# Shaping an antibody against ketohydroxyglutarate aldolase

How does a binder cover a surface where oily side chains lie among charged ones? This site on ketohydroxyglutarate aldolase mixes leucines and isoleucines with aspartates and glutamates. Hydrocarbon gives up its surrounding water readily, whereas burying a charge is costly unless it finds a partner.

The target, possibly one domain of the enzyme: MKTKWLISVKDDAMDLVVKALKEIGVKDVEALDAIGVVVIVPGNHKIADIKKIDGVLSVEEERDISI

The starting antibody Fv: VH: QVQLVQSGAEVKKPGSSVKVSCKASGGSGTVVQYSWVRQAPGQGLEYLGYIALGLDETRYNQKFKGRVTITADKSTSTAYMELSSLRSEDTAVYYCARAEKGKDDSKDEAYWGQGTMVTVSS VL: DVVMTQSPLSLPVTLGQPASISCRSSQSLLRSNGNTFLYWFQQRPGQSPRRLIYKASNRSSGVPDRFSGSGSGTDFTLKISRVEAEDVGVYYCMQAFETPHTFGQGTKLEIK

Folding the sequences together gives this model.
């Protein structure tokens, strides 16, 4: 199953966060620069692994978006 | 502010299909969810499913499996819901709703269309 | 499917008095990220639904602060501190913890 996660990043932290995600082995990384969000398919990574990356403000799952 | 305008009311015969459109104006979110919810006359709300743009995810209420299709066209900011094999029980007002994810704290917003009455009768 | 149960289903209230609506889910709506996926909507007569509260306790933009949401796990409450005439309508809770999202039966608020 390809559950996607949305990672909100601090101002000016986009490049650093994307780089850190790739370094820990996240393969599907899409940066949405205009809104400061990175979309990933986490694989076997845990939310805690992502939240500890410097520059990450929050981690949400695809299903956390709702009306 | 985002405004959602839905297509007009429809009268359909049992066994046919209906496709309702929902056009958004305004809004700046790149990650956008369009949900479809219906309300039979005098009844409560029932969720049909959603499409999440930017995430390429579509989820359906299994009650409608095989009969509902939700799509969106990013270039026109329009979402669609198609319900096939219509039955009299499908008579309802169909609402679209749009949720946005953005960078700003104020970007957790939700908007609803005006509703589209679909009447299924022989 | 997660079953959402509202009480009361009919709620006559005197203008200026508080109102409280209960919503109970058949399972916890708490995700491991700390968010609780419980939402409240208002539907005024003849109008589309409008979101009041998202993720249990957050007011949506433009919602007066007399509306508040609280609760955790499976028990949730929408409160209106001082009911105004414009608050007449049907209130729905909804869970967005899992698909399909499901609504409570609705609570009709009316001025007595």
């Amino acid at each position: 199953m390809k559950t996607k996660w949305l990672i909100s990043v601090k101002d000016d932290a986009m490049d650093l966060v994307v780089k850190a995600l790739k370094e820990i082995g996240v393969k599907d990384v899409e940066a949405l620069d205009a809104i400061g969000v990175v979309v990933i398919v986490p694989g076997n990574h845990k939310i805690a692994d992502i939240k500890k990356i410097d520059g990450v403000l929050s981690v949400e799952e695809e299903r956390d978006i709702s009306i | 502010q985002v405004q959602l305008v839905q297509s007009g009311a429809e009268v359909k015969k049992p066994g046919s299909s209906v496709k309702v459109s929902c056009k958004a104006s305004g809004g700046s979110g790149t990650v956008v969810q369009y949900s479809w919810v219906r309300q039979a006359p005098g009844q409560g709300l029932e969720y049909l499913g959603y499409i999440a743009l930017g995430l390429d995810e579509t989820r359906y209420n299994q009650k409608f499996k095989g009969r509902v299709t939700i799509t969106a066209d990013k270039s026109t900011s329009t979402a669609y819901m198609e319900l096939s094999s219509l039955r009299s029980e499908d008579t309802a007002v169909y609402y679209c709703a749009r949720a946005e994810k953005g960078k700003d704290d104020s970007k957790d917003e939700a908007y609803w269309g005006q509703g589209t009455m679909v009447t299924v009768s022989s | 499917d997660v079953v959402m149960t509202q009480s009361p289903l009919s709620l006559p209230v005197t203008l200026g008095q508080p109102a409280s609506i209960s919503c109970r889910s058949s399972q916890s709506l708490l995700r491991s990220n700390g968010n609780t996926f419980l939402y409240w909507f208002q539907q005024r007569p003849g109008q589309s639904p409008r979101r009041l509260i998202y993720k249990a306790s957050n007011r949506s933009s433009g919602v007066p602060d007399r509306f508040s949401g609280s609760g955790s796990g499976t028990d949730f409450t929408l409160k209106i501190s001082r009911v105004e005439a414009e608050d007449v309508g049907v209130y729905y809770c909804m869970q967005a913890f899992e698909t399909p999202h499901t609504f409570g039966q609705g609570t009709k608020l009316e001025i007595k």

All structures and binding effects here come from a computer model's assessment of the interface, not from measurement. H: and L: mark the antibody's heavy and light chains, unprefixed residues are the target's, and numbering is sequential along each chain.

## H:A52L

Would H:A52L, in CDR-H2, raise or lower binding relative to the start? Raise it, the model predicts. The starting design cannot be placed reliably on the target, but now H:Leu52 rests against Glu62 and Ile65. Leucine's longer side chain plausibly reaches surface that alanine cannot. The mutation is carried forward.

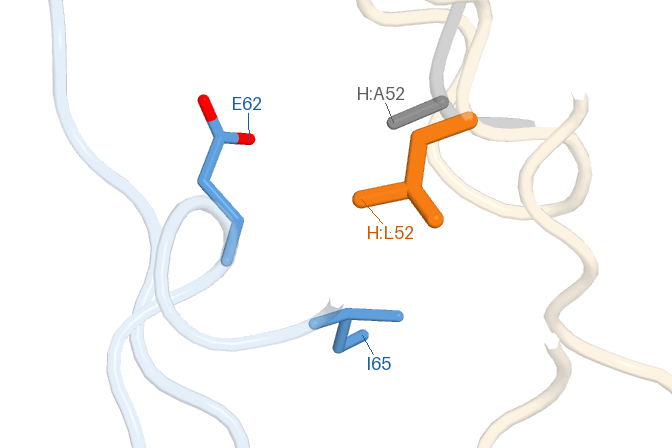
H:A52L beside Glu62 and Ile65, with the old side chain gray, the new one orange and target residues blue. In every panel, a dashed line is a polar contact in that particular model; the description keeps to bonds found in a majority of the models.

## H:S106G, H:A110V and L:F37L

What would you expect from H:S106G and H:A110V in CDR-H3, together with L:F37L in CDR-L1? Predicted binding strengthens, and all three stay.

H:Gly106 grazes Leu57 and Ser58, where serine had no lasting contact. H:Val110 meets Ile67 as alanine did, and L:Leu37 replaces phenylalanine against Asp64. Hydrogen bonds form from L:Asn33 to Glu61 and from L:Asn35 to Asp64, while H:Lys101 leaves Ser8 and Val37, and H:Lys103 leaves Ile35. This design alone cannot apportion the credit.

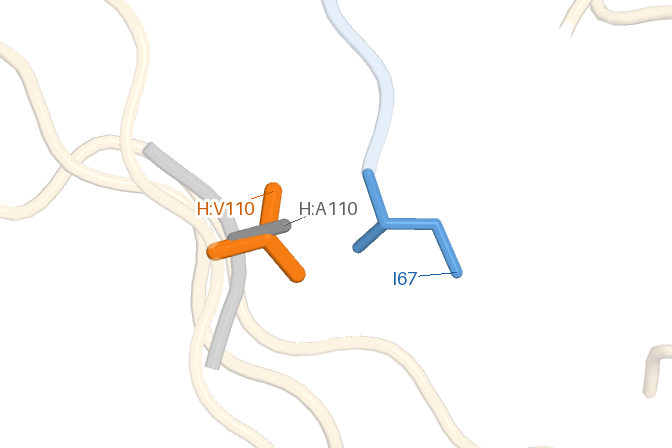
H:A110V beside Ile67, with the old binder laid onto the new pose.

## H:A97I

Should H:A97I be avoided? Yes, predicted binding drops sharply, and alanine stays. H:Ala97, at the base of CDR-H3, sits against Ile67; with isoleucine there, the model finds no convincing arrangement of the complex. The space around Ile67 probably cannot accommodate a bulky, branched neighbor at this position.

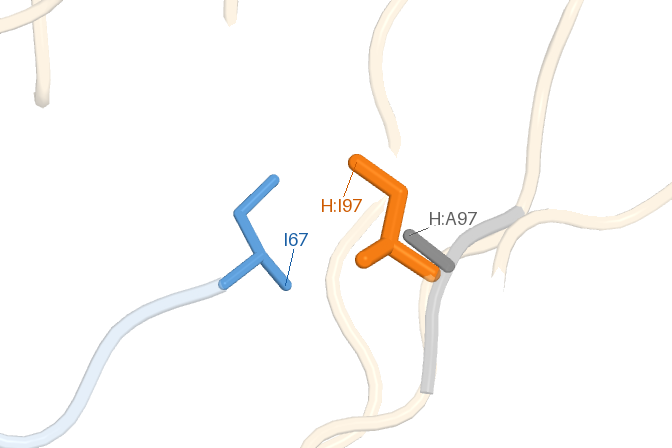
H:A97I beside Ile67, with the variant laid onto the earlier design's pose.

## L:R31Q

Relative to the best design so far, would L:R31Q raise or lower binding? Lower it, by the model's estimate, so arginine remains. In CDR-L1, L:Arg31 lies against the like-charged Arg63 and forms a salt bridge with Asp64. Glutamine offers only a hydrogen bond to Asp64, and contacts elsewhere come and go. The salt bridge seems worth the nearby repulsion.

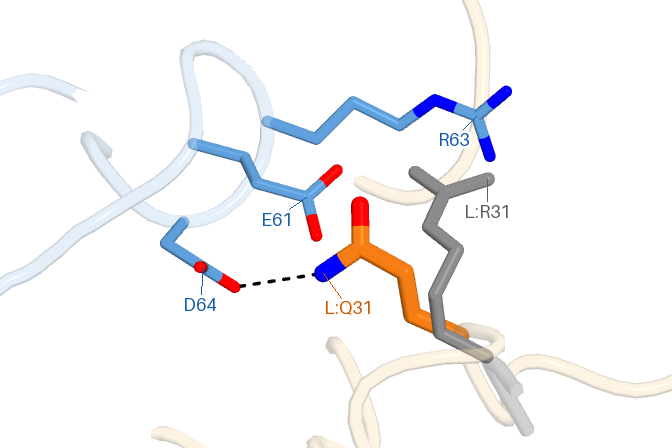
L:R31Q with Glu61, Arg63 and Asp64.

## L:L37F

What might L:L37F, which restores the starting residue, do to binding? It is predicted to weaken it. Both side chains lean on Asp64, but with phenylalanine the hydrogen bond from L:Asn35 to Asp64 disappears, although the heavy chain gains contacts. The ring may disturb that polar pairing. This reversal isolates one of the three joint mutations and supports leucine, which stays.

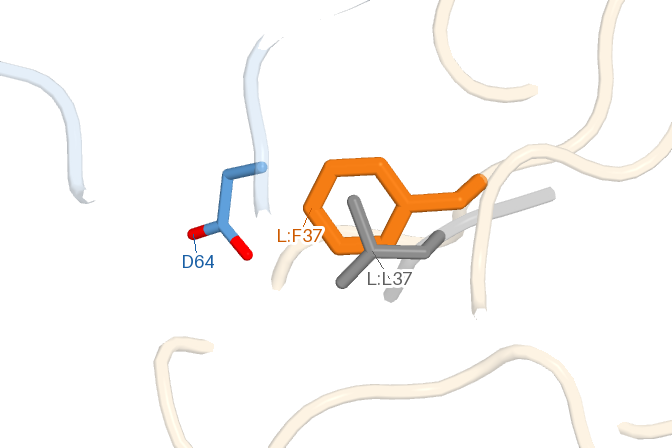
L:L37F beside Asp64.

## H:V31I

Is H:V31I a mutation to avoid? No, it boosts computed binding and is carried forward. In CDR-H1, H:Val31 only brushes Ile35, whereas H:Ile31 settles against Leu6 and Ile65. One extra carbon apparently lets it span two hydrophobic side chains, outweighing the lost contact between H:Leu55 and Val39.

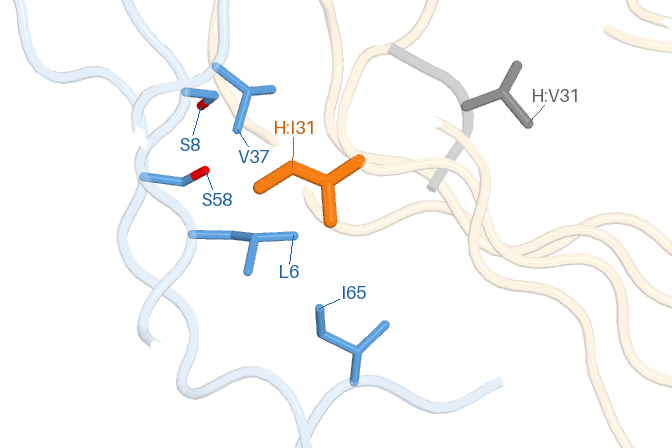
H:V31I among Leu6, Val37 and Ile65, with the old binder laid onto the new pose.

## H:Q33L

Would H:Q33L move binding up or down? Far down, according to the prediction. H:Gln33, also in CDR-H1, both touches Ile65 and hydrogen-bonds to its backbone. Leucine keeps the touch, but its side chain cannot form the bond. The antibody shifts, and H:Leu52 leaves Glu62. Even beside an isoleucine, a polar group can evidently be useful, so glutamine stays.

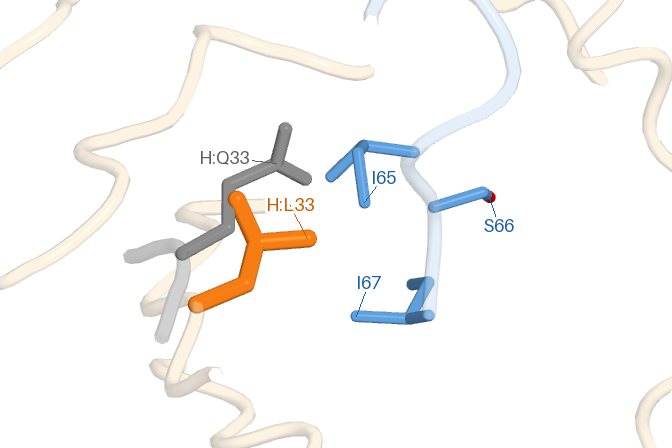
H:Q33L with Ile65, Ser66 and Ile67.

## H:Q33E

And what do you expect of H:Q33E? Predicted binding is again much weaker, and glutamine is retained. Glutamate has nearly the same shape and lies against Ile65 and Ser66, yet the backbone hydrogen bond is gone. It lacks glutamine's hydrogen-bond donor and brings negative charge to an acidic site. Both replacements lose the same bond, which suggests that the amide matters.

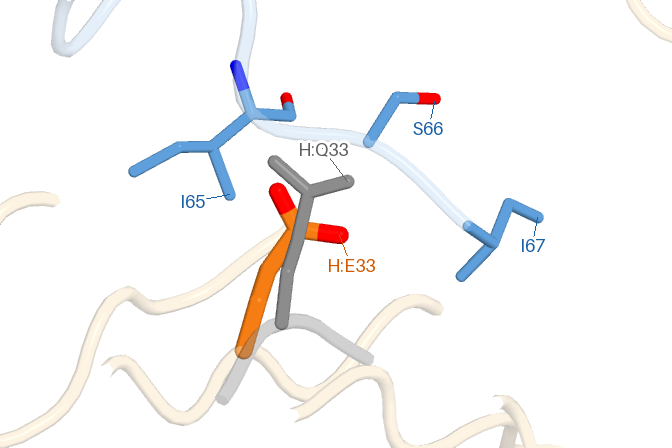
H:Q33E with Ile65, Ser66 and Ile67.

## L:R31Q with H:Ile31 present

Should L:R31Q be avoided now that the design carries H:Ile31? Yes, modelled binding falls steeply. Glutamine hydrogen-bonds to both Arg63 and Asp64, but the salt bridge goes, as does the packing of L:Leu37 against Asp64 and L:Tyr39 against Ile67. New heavy-chain contacts do not make up the difference. In both backgrounds, neutral hydrogen bonds appear a poor substitute for the charge pair, and arginine stays.

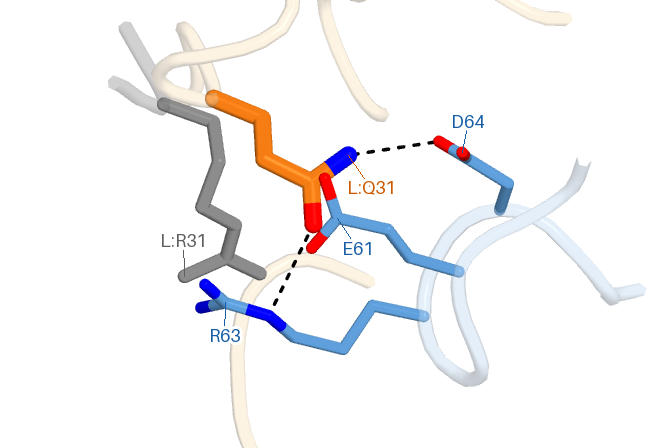
L:R31Q beside Glu61, Arg63 and Asp64.

## L:K55Y

Against the best design so far, does L:K55Y raise or lower expected binding? It lowers it and is set aside. L:Lys55, in CDR-L2, forms a salt bridge with Glu60, which tyrosine exchanges for a hydrogen bond. Among other rearrangements, L:Asn33 loses its bonds to Glu61 and Asp64. This acidic stretch probably prefers a positive partner.

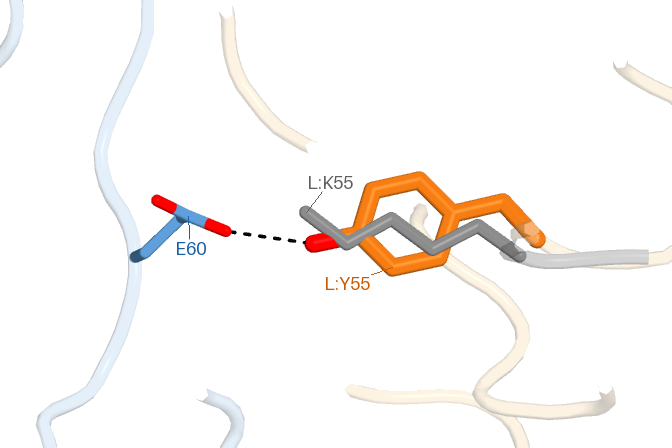
L:K55Y beside Glu60, with the old binder laid onto the new pose.

## L:L37H

What would L:L37H do to binding, if anything? Weaken it, the model suggests, so leucine remains. Histidine preserves the packing against Asp64 and adds a hydrogen bond to it. However, L:Asn35 loses its own bond to Asp64, and L:Tyr39 leaves Ile67. Both rings tried here cost that same asparagine bond, perhaps because they crowd its approach.

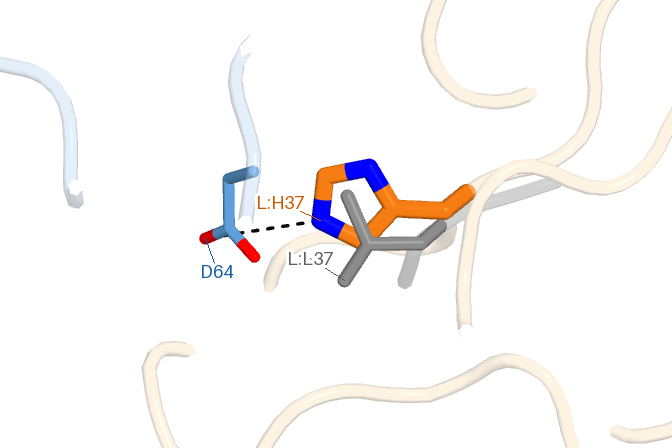
L:L37H beside Asp64.

## L:Y39Q

Should we steer clear of L:Y39Q? Yes, the predicted loss of binding is large, and tyrosine stays. L:Tyr39, in CDR-L1, lies against Ser66 and Ile67. Glutamine trades that packing for a hydrogen bond to the Ser66 backbone, and L:Arg51 also loses touch with Ile67. H:Tyr47 and L:His101 gain bonds to the Ile67 backbone, but these apparently cannot replace the ring's broad surface.

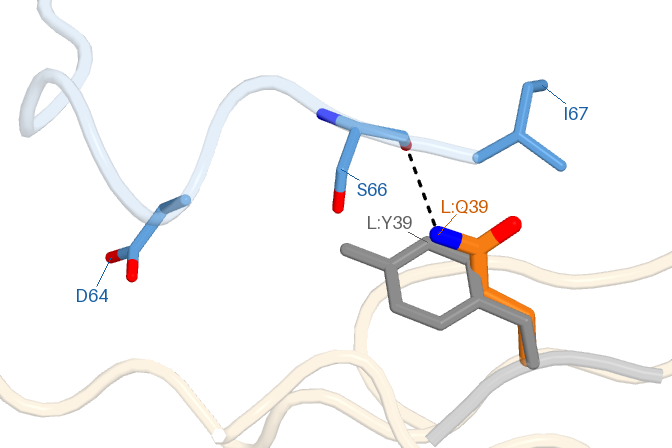
L:Y39Q with Asp64, Ser66 and Ile67.

## H:G54V

Would H:G54V be expected to raise or lower binding? Raise it, and this becomes the best design so far. In CDR-H2, H:Gly54 scarcely reaches Ile35, while valine nestles against both Leu6 and Ile35. Covering these hydrophobic residues likely repays the lost contact between H:Leu52 and Glu62.

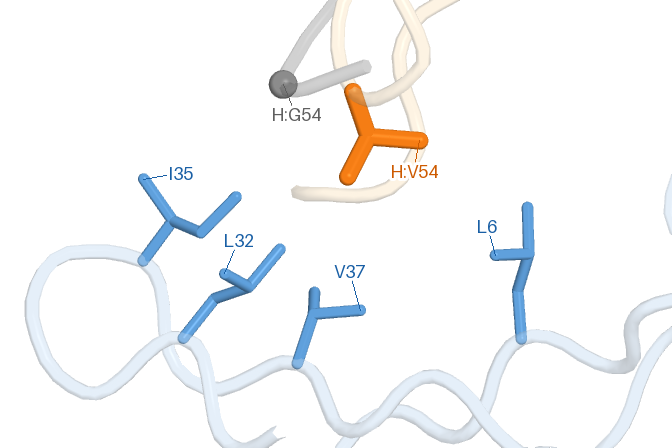
H:G54V among Leu6, Leu32, Ile35 and Val37.

## H:G106K

How do you think H:G106K affects binding? Computed binding weakens, so glycine is kept. H:Gly106 skims Ser8, Leu57 and Ser58, whereas lysine finds no stable partner. H:Lys103 gains contacts with Leu57 and Ser58, but H:Lys101 leaves Ser58 and H:Ile31 leaves Ile65. The added charge seems to rearrange the interface without pairing with anything itself.

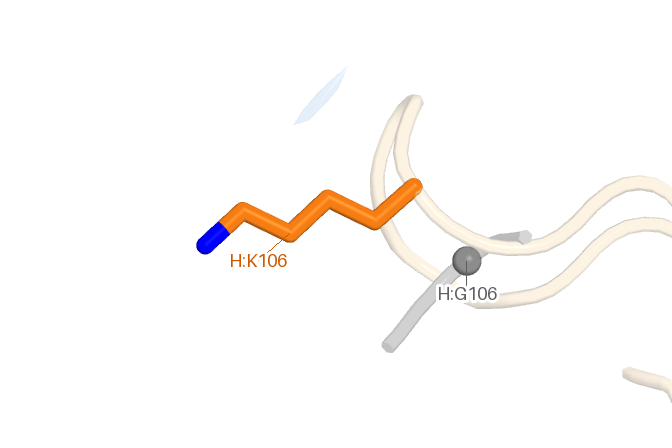
H:G106K, with the old binder laid onto the new pose and no target residue close enough to draw.

## H:T30N

Should H:T30N, in CDR-H1, be avoided? Yes, predicted binding drops, and threonine stays. Both residues make only glancing contact with Ser8, Ile35 and Val37, so the local contacts do not explain the result. Among the changes farther away, H:Lys101 loses its salt bridge with Glu60, which may contribute.

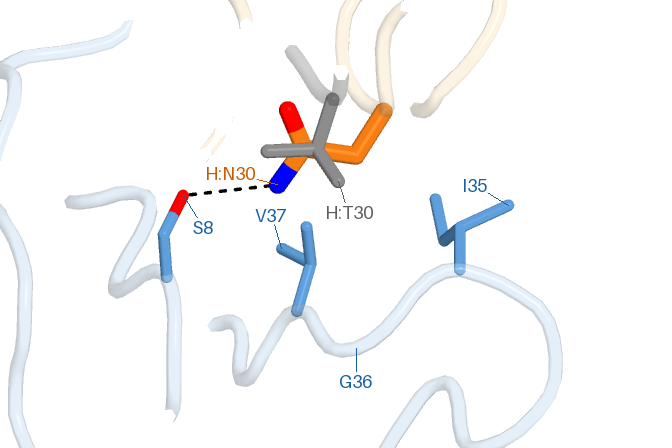
H:T30N with Ser8, Ile35, Gly36 and Val37.

## What this target wants from a binder

The best design overall carries H:V31I, H:A52L, H:G54V, H:S106G, H:A110V and L:F37L. It is predicted to bind far better than the start, and its interface is modelled with confidence.

Its sequences: VH: QVQLVQSGAEVKKPGSSVKVSCKASGGSGTIVQYSWVRQAPGQGLEYLGYILLVLDETRYNQKFKGRVTITADKSTSTAYMELSSLRSEDTAVYYCARAEKGKDDGKDEVYWGQGTMVTVSS VL: DVVMTQSPLSLPVTLGQPASISCRSSQSLLRSNGNTLLYWFQQRPGQSPRRLIYKASNRSSGVPDRFSGSGSGTDFTLKISRVEAEDVGVYYCMQAFETPHTFGQGTKLEIK

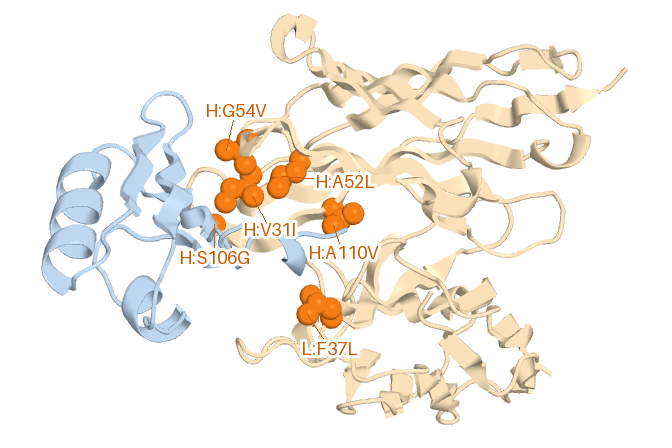
The final complex, with the target pale blue, the binder pale orange and side chains that differ from the start as orange spheres.

Over the patch formed by Leu6, Ile35 and Ile65, the predictions favor branched hydrophobic side chains: H:Ile31, H:Leu52 and H:Val54. Beside them, they favor the amide of H:Gln33, bonded to the Ile65 backbone. Ile67 is surrounded by both chains, including H:Val110, H:Trp112 and L:Phe41, and there the preference is for a small H:Ala97 and an aromatic L:Tyr39.

Along the acidic stretch, the predictions favor well-placed positive charges, with L:Arg31 facing Asp64, and L:Lys55 and H:Lys101 facing Glu60. Leucine at L:37 is compatible with the hydrogen bond from L:Asn35 to Asp64.

They disfavor bulk at H:97, rings at L:37, an unpaired lysine at H:106 and loss of the amide at H:33. They also disfavor giving up a salt bridge, or the packing of L:Tyr39, for a hydrogen bond. Each new contact has to be weighed against those it displaces.